# Mutating a nanobody against a Halomonas SMP-30/gluconolactonase/LRE-like protein

The target is an SMP-30/Gluconolactonase/LRE-like region domain-containing protein from Halomonas.

Target sequence: MKRLADIGISNGLAFSPDRRWLYHTDSLSRQILRYAFDVGSGTLGKGESWVDLERLGLPGVPDGAAVDSEGCYWSALYGGGRIVRFSSGGELLAEHPVPCPHPTMVAFGGPDLRTLFITTATQHLDAAGKARWPMAGSLLEMKVGVAGLAEPAFGRV

Starting nanobody, numbered sequentially along the chain: QVQLQESGGGLVQAGGSLRLSCAASGTLFRINSMGWYRQAPGKEREFVATITSDGMTLYADSVKGRFTISRDNAKNTVYLQMNSLKPEDTAVYYCAVYEYRSRRSPDVEEYWGQGTQVTVSS

Computed backbone of the complex, before any changes:
């Protein structure tokens, strides 16, 4: 049995709302993995490939992520120029363009948790890329029709 | 081939308002964003505002609170409502459309209009 501590630091780490599922992103394989999580024992089941961006024909690599109150997984596609939303069953529900090739992380916030905040990177852009994408590196925000979850606190707050 | 036609520019007194529009003609497959850039004489082109195909908006700090970008998806038209205009807003305003090259590519093709002059007198 695998424990939560055995995963270490990983991109796209998020629990389902009921904490029965833990997701994490494997950027190198371009997959999102899913583990059954036993809340009582704190143990993880065997990880499985839940979403495979190559099979779905999506660009970039999955980076930061967050789960909303309906159990949907939102993923920043680094080098893919978009945020994507997957159902709890791994079905692609939406692709949201961003005006930058490198979204890195998403998080829900605002008073009603209905604002999606998106971080973006500039560090792989040359001068032509920065001229094309002048808002790269900015914090972006998008109003959404679904509330997020409060960020879980691992060992603080 | 995609062509962009800007309209709505002109001369206005400081404190006044103008509304720019930009209509895209031709076949657009998957739009990333549409937006506005501006260039004053002797200066580099600078970002003004952008709106993604599903409504995310971004503004340069210099226009935030005064300008509002919007779009009509059915007409592939983007609008820029410019209020509280200042002499430093004087520039040629260019419409830009960024379209994904394909679903599997992160790259975009850029389409630019010919520009429309906005002149704000003191």
């Amino acid at each position: 049995m695998k424990r939560l501590a055995d995963i270490g630091i990983s991109n796209g780490l998020a629990f389902s709302p009921d904490r029965r599922w833990l997701y994490h992103t494997d950027s190198l394989s371009r997959q999102i993995l899913r583990y059954a999580f036993d809340v009582g024992s704190g143990t993880l089941g065997k990880g499985e490939s839940w979403v495979d961006l190559e099979r779905l024909g999506l660009p970039g690599v999955p980076d930061g992520a967050a789960v909303d109150s309906e159990g949907c997984y939102w993923s920043a596609l680094y080098g893919g120029g978009r945020i994507v939303r997957f159902s709890s069953g791994g079905e692609l529900l939406a692709e949201h363009p961003v005006p930058c090739p490198h979204p890195t992380m998403v998080a829900f916030g605002g008073p009603d948790l209905r604002t999606l905040f998106i971080t973006t990177a500039t560090q792989h852009l040359d001068a032509a890329g920065k001229a094309r994408w002048p808002m790269a590196g900015s914090l972006l925000e998008m109003k959404v029709g679904v509330a997020g979850l409060a960020e879980p606190a691992f060992g603080r707050v | 081939q995609v062509q962009l036609q800007e309209s709505g520019g002109g001369l206005v007194q400081a404190g006044g308002s103008l509304r720019l529009s930009c209509a895209a003609s031709g076949t657009l497959f998957r739009i990333n964003s549409m937006g506005w850039y501006r260039q004053a004489p002797g200066k580099e082109r600078e970002f003004v505002a952008t709106i993604t195909s599903d409504g995310m908006t971004l503004y340069a700090d210099s226009v935030k609170g005064r300008f509002t970008i919007s779009r009509d998806n059915a007409k592939n038209t983007v609008y820029l409502q410019m209020n509280s205009l200042k002499p430093e807003d004087t520039a040629v305003y260019y419409c830009a459309v960024y379209e994904y090259r394909s679903r599997r590519s992160p790259d975009v093709e850029e389409y630019w209009g010919q520009g429309t002059q906005v002149t704000v007198s003191s």

All structures and effects on binding here are computed predictions, plausible but unmeasured.

## Tyr98 to Phe and Val108 to Ile

Is predicted binding worse or better with Tyr98 to Phe and Val108 to Ile in the nanobody's CDR3?

Better, and this mutant becomes the parent for further mutation. Phe98 lacks tyrosine's hydroxyl but still lies against target Arg132 and Trp133. The larger Ile108 keeps valine's contact with target Trp133 and also reaches Pro101. Elsewhere, binder Arg30 and Ile31 gain contacts while binder Tyr100 loses some. A more hydrophobic surface may suit this patch, though the pair leaves each mutation's share unknown.

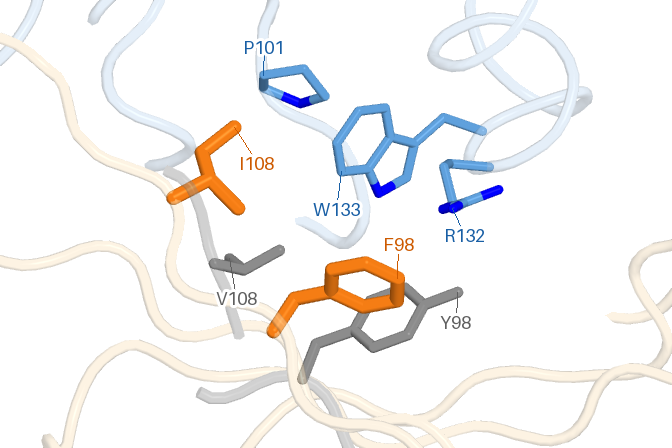
Tyr98 to Phe and Val108 to Ile, with old side chains gray, new ones orange, and target Pro101, Arg132 and Trp133 blue. Only one of the repeated predictions is pictured each time, with dashes for its possible hydrogen bonds; a bond that most other predictions lack is treated as absent in the text.

## Thr52 to His

Would dropping Thr52 to His from the panel mean missing a better binder?

No, drop it; predicted binding declines sharply. In the parent, this CDR2 threonine nestles against target Pro97, Val98 and Pro99. The mutant cannot be placed reliably on the target, perhaps because the histidine ring is too bulky for that space.

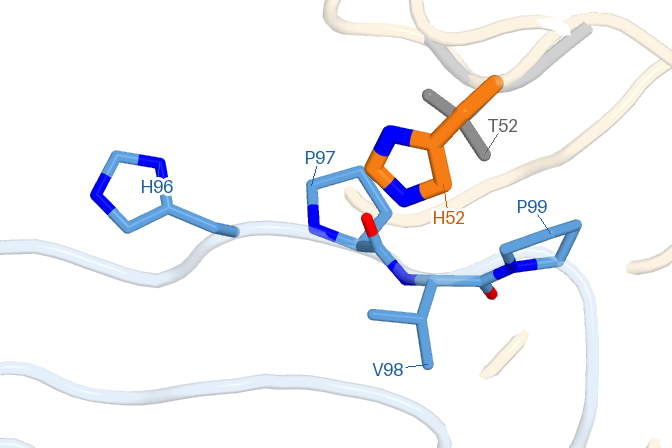
Thr52 to His, with the mutant laid onto the parent's pose beside target His96, Pro97, Val98 and Pro99.

## Asp54 to Ser

Might the Asp54 to Ser mutant be expected to bind more poorly?

No; it is predicted to bind better and becomes the parent. In CDR2, Asp54 hydrogen-bonds to target His96 and rests on Pro97, whereas serine only grazes those residues and Met142. Binder Tyr100 gains contact with target Pro59 and Gly80, while binder Arg30 and Ile31 lose their recent gains. With contacts both lost and made, the improvement has no clear explanation.

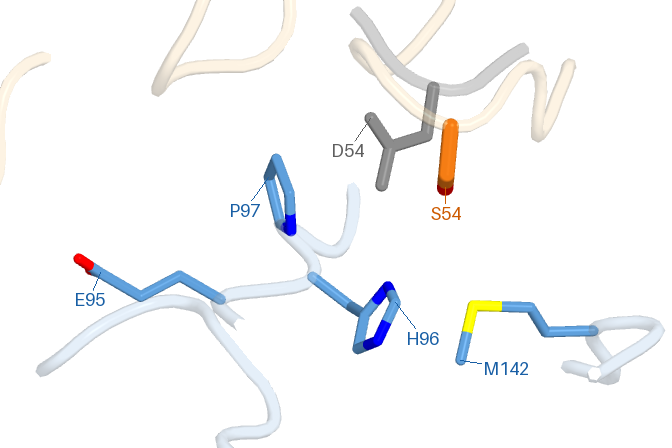
Asp54 to Ser beside target Glu95, His96, Pro97 and Met142.

## Asn32 to Lys

Is Asn32 to Lys expected to enhance or reduce affinity?

It is expected to reduce it greatly, so the parent stays. This CDR1 asparagine only brushes target Arg82 and Pro97. Lysine settles against target Pro97 but brings its positive charge close to that of Arg82, and the repulsion probably outweighs the added packing.

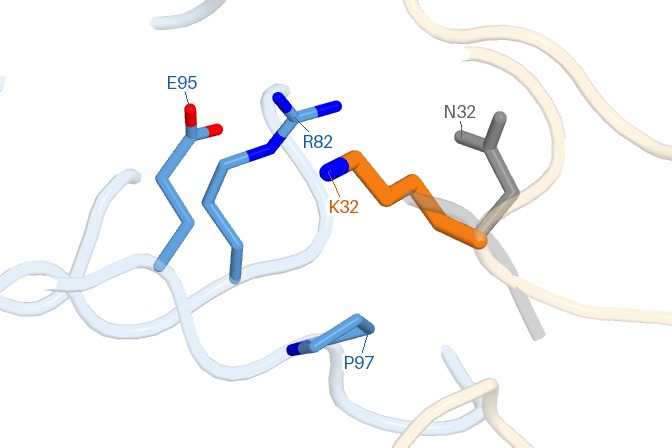
Asn32 to Lys beside target Arg82, Glu95 and Pro97.

## Phe98 to Leu and Arg104 to Ser

Does modelled binding get worse or better with Phe98 to Leu plus Arg104 to Ser?

Far worse, and this CDR3 pair is set aside. Phe98 touches both Arg132 and Trp133 of the target, but leucine reaches only Trp133. Arg104 has a marginal contact with target Glu54, and serine makes no lasting contact. Losing the flat aromatic ring is a plausible cause, although this mutant cannot separate the two effects.

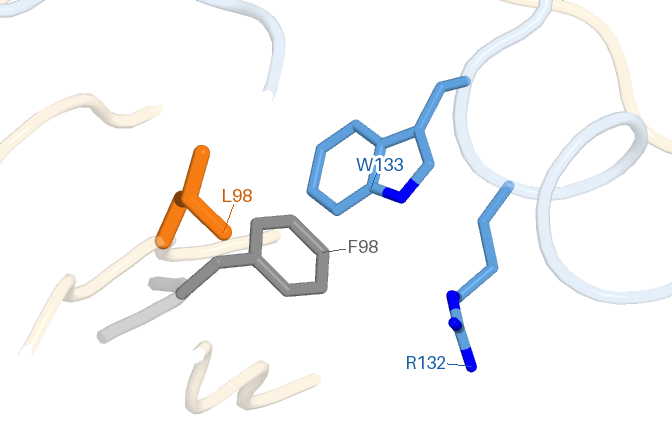
Phe98 to Leu beside target Arg132 and Trp133.

## Phe98 to Trp

If Phe98 to Trp is left off the panel, is a better binder missed?

No; predicted binding falls steeply, and the parent keeps Phe98. Its packing against target Arg132 and Trp133 cannot be compared with tryptophan's, since the mutant has no trustworthy modelled position. Tryptophan is also aromatic, so its larger size may be the difficulty.

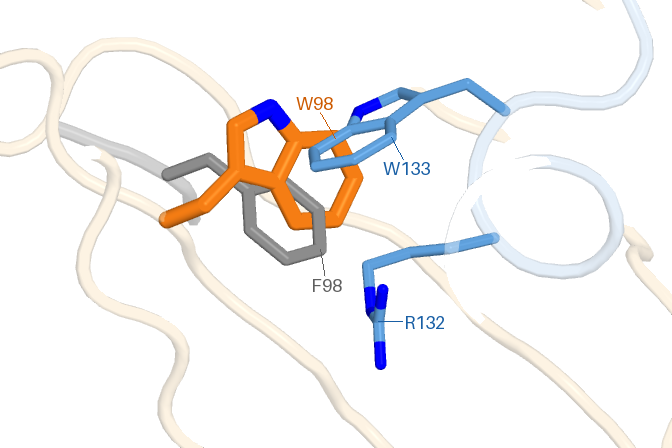
Phe98 to Trp beside target Arg132 and Trp133.

## Leu58 to Asn and Arg101 to Pro

Might a mutant with Leu58 to Asn and Arg101 to Pro bind more poorly?

Yes, much poorer binding is expected, and neither mutation is kept. Leu58 in CDR2 leans on target Pro99 and Met135, while Arg101 in CDR3 has no steady partner on the target. How the mutant docks is uncertain. Asparagine puts a polar amide at a hydrophobic contact and proline restricts the loop's backbone, so either could be responsible.

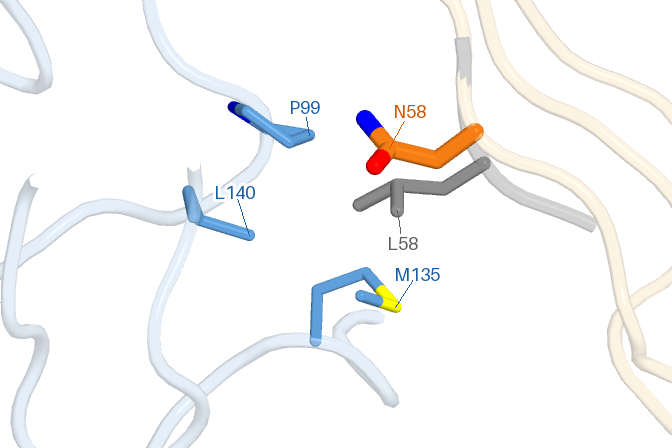
Leu58 to Asn beside target Pro99, Met135 and Leu140.

## Phe98 to Tyr

Is reverting Phe98 to Tyr expected to raise or lower affinity?

It is expected to lower it, so Phe98 remains. Both rings lie against target Arg132 and Trp133, and binder Asn32 and Met56 even gain contacts, so packing does not explain the loss. The reversion does isolate a preference for phenylalanine, possibly because tyrosine's hydroxyl is costly to shield from water here.

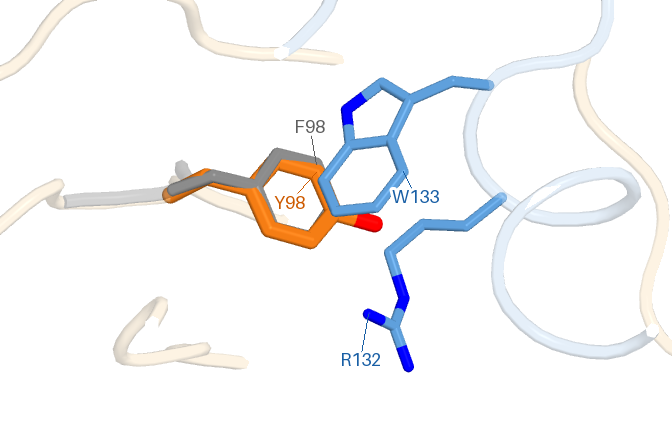
Phe98 to Tyr beside target Arg132 and Trp133.

## Leu58 to Ala

Is computed binding worse or better with Leu58 to Ala?

Better, and the mutant becomes the parent. Leucine contacts target Pro99 and Met135, while alanine keeps only Met135. Binder Arg30 also regains a salt bridge with target Glu95. A smaller side chain that is still nonpolar may let the nanobody seat more comfortably.

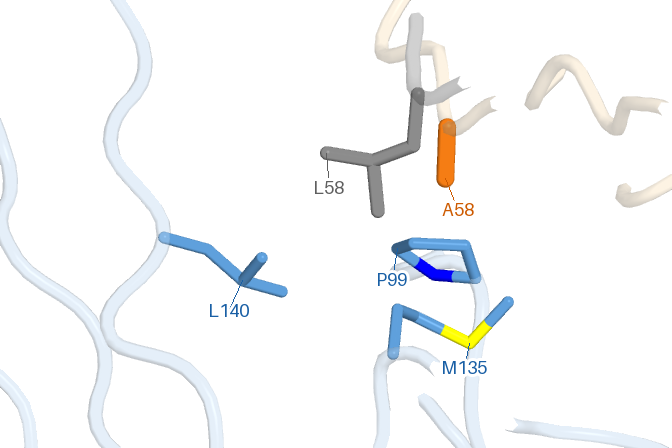
Leu58 to Ala beside target Pro99, Met135 and Leu140.

## Glu110 to Gln

Would skipping Glu110 to Gln mean overlooking a better binder?

No, skip it; predicted binding is much weaker. Glu110 in CDR3 forms a salt bridge with target Arg132. Neutral glutamine instead touches that arginine and hydrogen-bonds to its backbone. The nanobody shifts, its framework Tyr37 leaves target Arg132 for Pro134, and its Arg30 loses the bridge to target Glu95. Glutamate and glutamine are similar in size, which suggests that the charge matters.

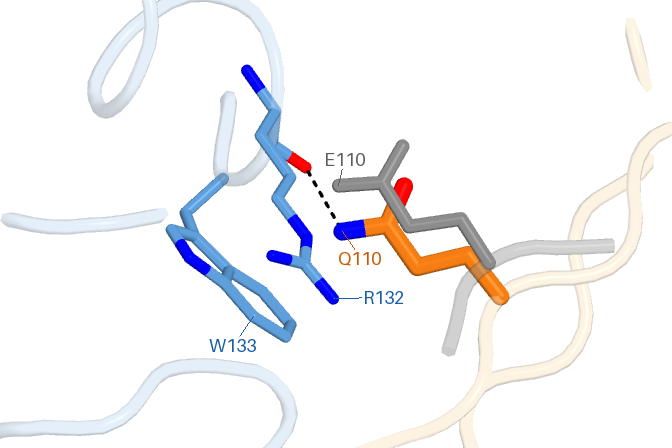
Glu110 to Gln beside target Arg132 and Trp133, with the parent laid onto the mutant's pose.

## Thr52 to Ser and Phe98 to Tyr

Should poorer binding be expected from Thr52 to Ser together with Phe98 to Tyr?

Yes, far poorer binding is predicted, and the parent stands. No dependable docked arrangement emerges. Serine lacks a methyl group that may help Thr52 fit against target Pro97, Val98 and Pro99, and tyrosine adds a hydroxyl to the ring beside target Arg132 and Trp133. Tyrosine alone costs less in an earlier parent, which hints that serine adds to the damage without establishing it.

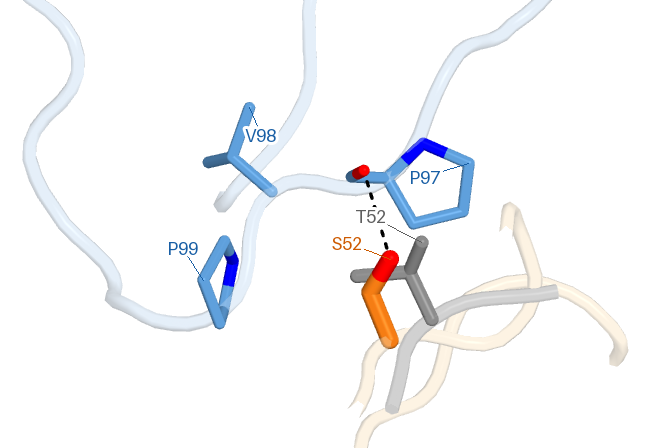
Thr52 to Ser beside target Pro97, Val98 and Pro99.

## Phe98 to Arg

Is Phe98 to Arg predicted to strengthen or weaken affinity?

It is predicted to weaken it and is not kept. Arginine retains contact with target Trp133 but trades packing against Arg132 for a hydrogen bond to its backbone. The nanobody moves: its Asn32 and Ser54 gain hydrogen bonds, while its Tyr37 lets go of target Arg132 and its Arg30 loses the salt bridge. The new polar contacts apparently do not make up for the ring's fit.

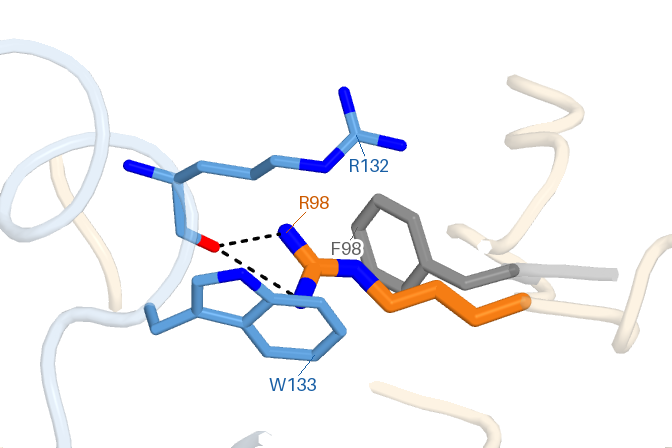
Phe98 to Arg beside target Arg132 and Trp133, with the parent laid onto the mutant's pose.

## Arg104 to Ser

Is predicted binding worse or better with Arg104 to Ser alone?

Better, and this mutant becomes the parent. Neither side chain contacts the target consistently, so direct contacts do not explain the gain. Nearby binder Ser102 now touches target Gly57, suggesting an indirect effect on the loop. The result also points to leucine as the likelier problem in the earlier pairing with Phe98 to Leu, although the parents differ.

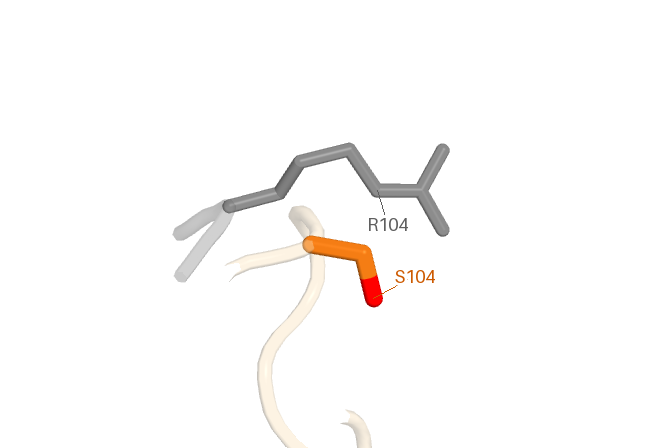
Arg104 to Ser, with no target residue near enough to be drawn.

## Tyr100 to Asn

Would removing Tyr100 to Asn from the panel sacrifice a better binder?

No, it can go; modelled binding declines. Tyr100 in CDR3 spreads across target Pro59, Gly79, Gly80, Gly81 and Pro101. Asparagine keeps Pro59 and Gly80 of that patch and hydrogen-bonds to the Gly80 backbone and to target Arg82. Binder Arg30 and Asn32 gain hydrogen bonds too, while binder Phe47 loses target Met135. Broad coverage by the ring seems worth more than these extra bonds.

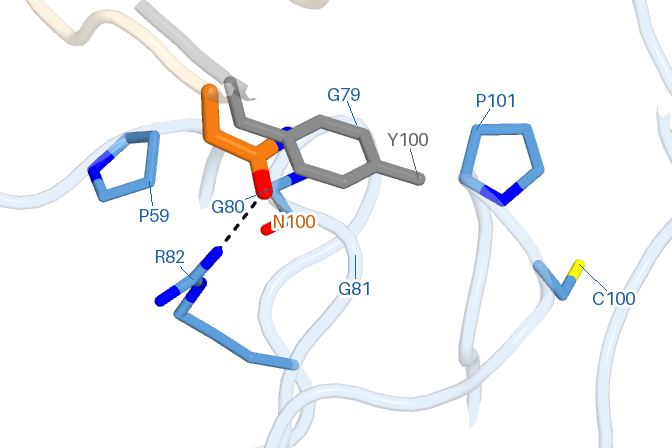
Tyr100 to Asn beside target Pro59, Gly79, Gly80, Gly81, Arg82 and Pro101.

## Tyr100 to Phe

Might the Tyr100 to Phe mutant bind the target more poorly?

Yes, poorer binding is expected, so Tyr100 stays. Phenylalanine still covers target Gly80, Gly81 and Pro101 but loses Pro59 and Gly79. The hydroxyl may supply the reach needed to span the patch.

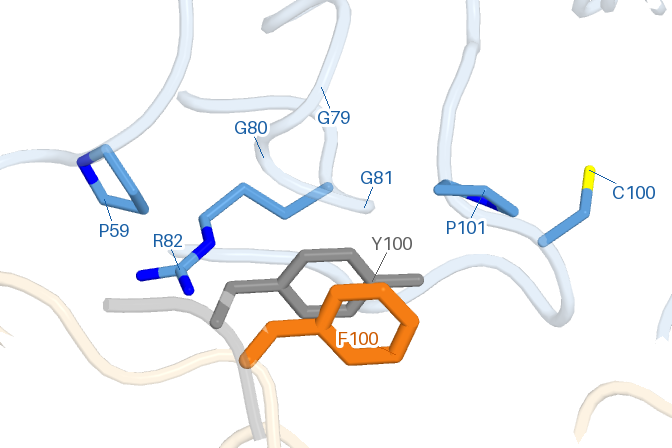
Tyr100 to Phe beside target Pro59, Gly79, Gly80, Gly81, Arg82 and Pro101.

## The resulting nanobody

The best design carries Asp54 to Ser, Leu58 to Ala, Tyr98 to Phe, Arg104 to Ser and Val108 to Ile. It is predicted to bind far better than the starting nanobody, and its interface is modelled with confidence.

Final sequence: QVQLQESGGGLVQAGGSLRLSCAASGTLFRINSMGWYRQAPGKEREFVATITSSGMTAYADSVKGRFTISRDNAKNTVYLQMNSLKPEDTAVYYCAVFEYRSRSSPDIEEYWGQGTQVTVSS

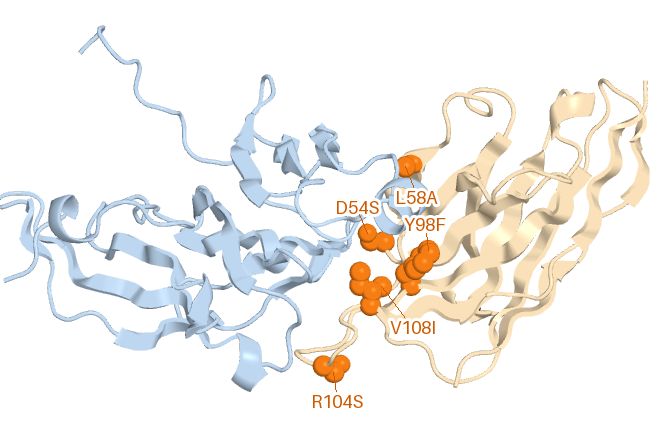
The whole final complex, with the target pale blue, the binder pale orange and side chains that differ from the start as orange spheres.

## What does this target want from a binder?

The predictions favor closely fitted packing supported by complementary charge. Around target Arg132 and Trp133, they prefer phenylalanine at binder position 98 and negatively charged glutamate at 110. Binder Tyr37, Trp112 and Ile108 complete this patch, although isoleucine's benefit is never tested alone. The target's glycine and proline surface around Gly80 favors tyrosine at binder position 100, so the hydroxyl that is unwelcome at 98 is useful there.

Along target Pro97 to Pro99 and Met135, the predictions favor compact CDR2 side chains: threonine at 52, serine at 54 and alanine at 58, with binder Met56 packing alongside. In CDR1, Arg30 pairs with target Glu95. Binder position 104, which makes no steady contact, does better with serine than arginine.

The mutations to avoid, by these predictions, are lysine at binder position 32 near target Arg82, histidine at 52, neutral glutamine at 110, asparagine or phenylalanine at 100, and tryptophan, tyrosine, arginine or probably leucine at 98. Extra hydrogen bonds appear to be poor compensation for losing a well-fitted ring or the salt bridge to target Arg132.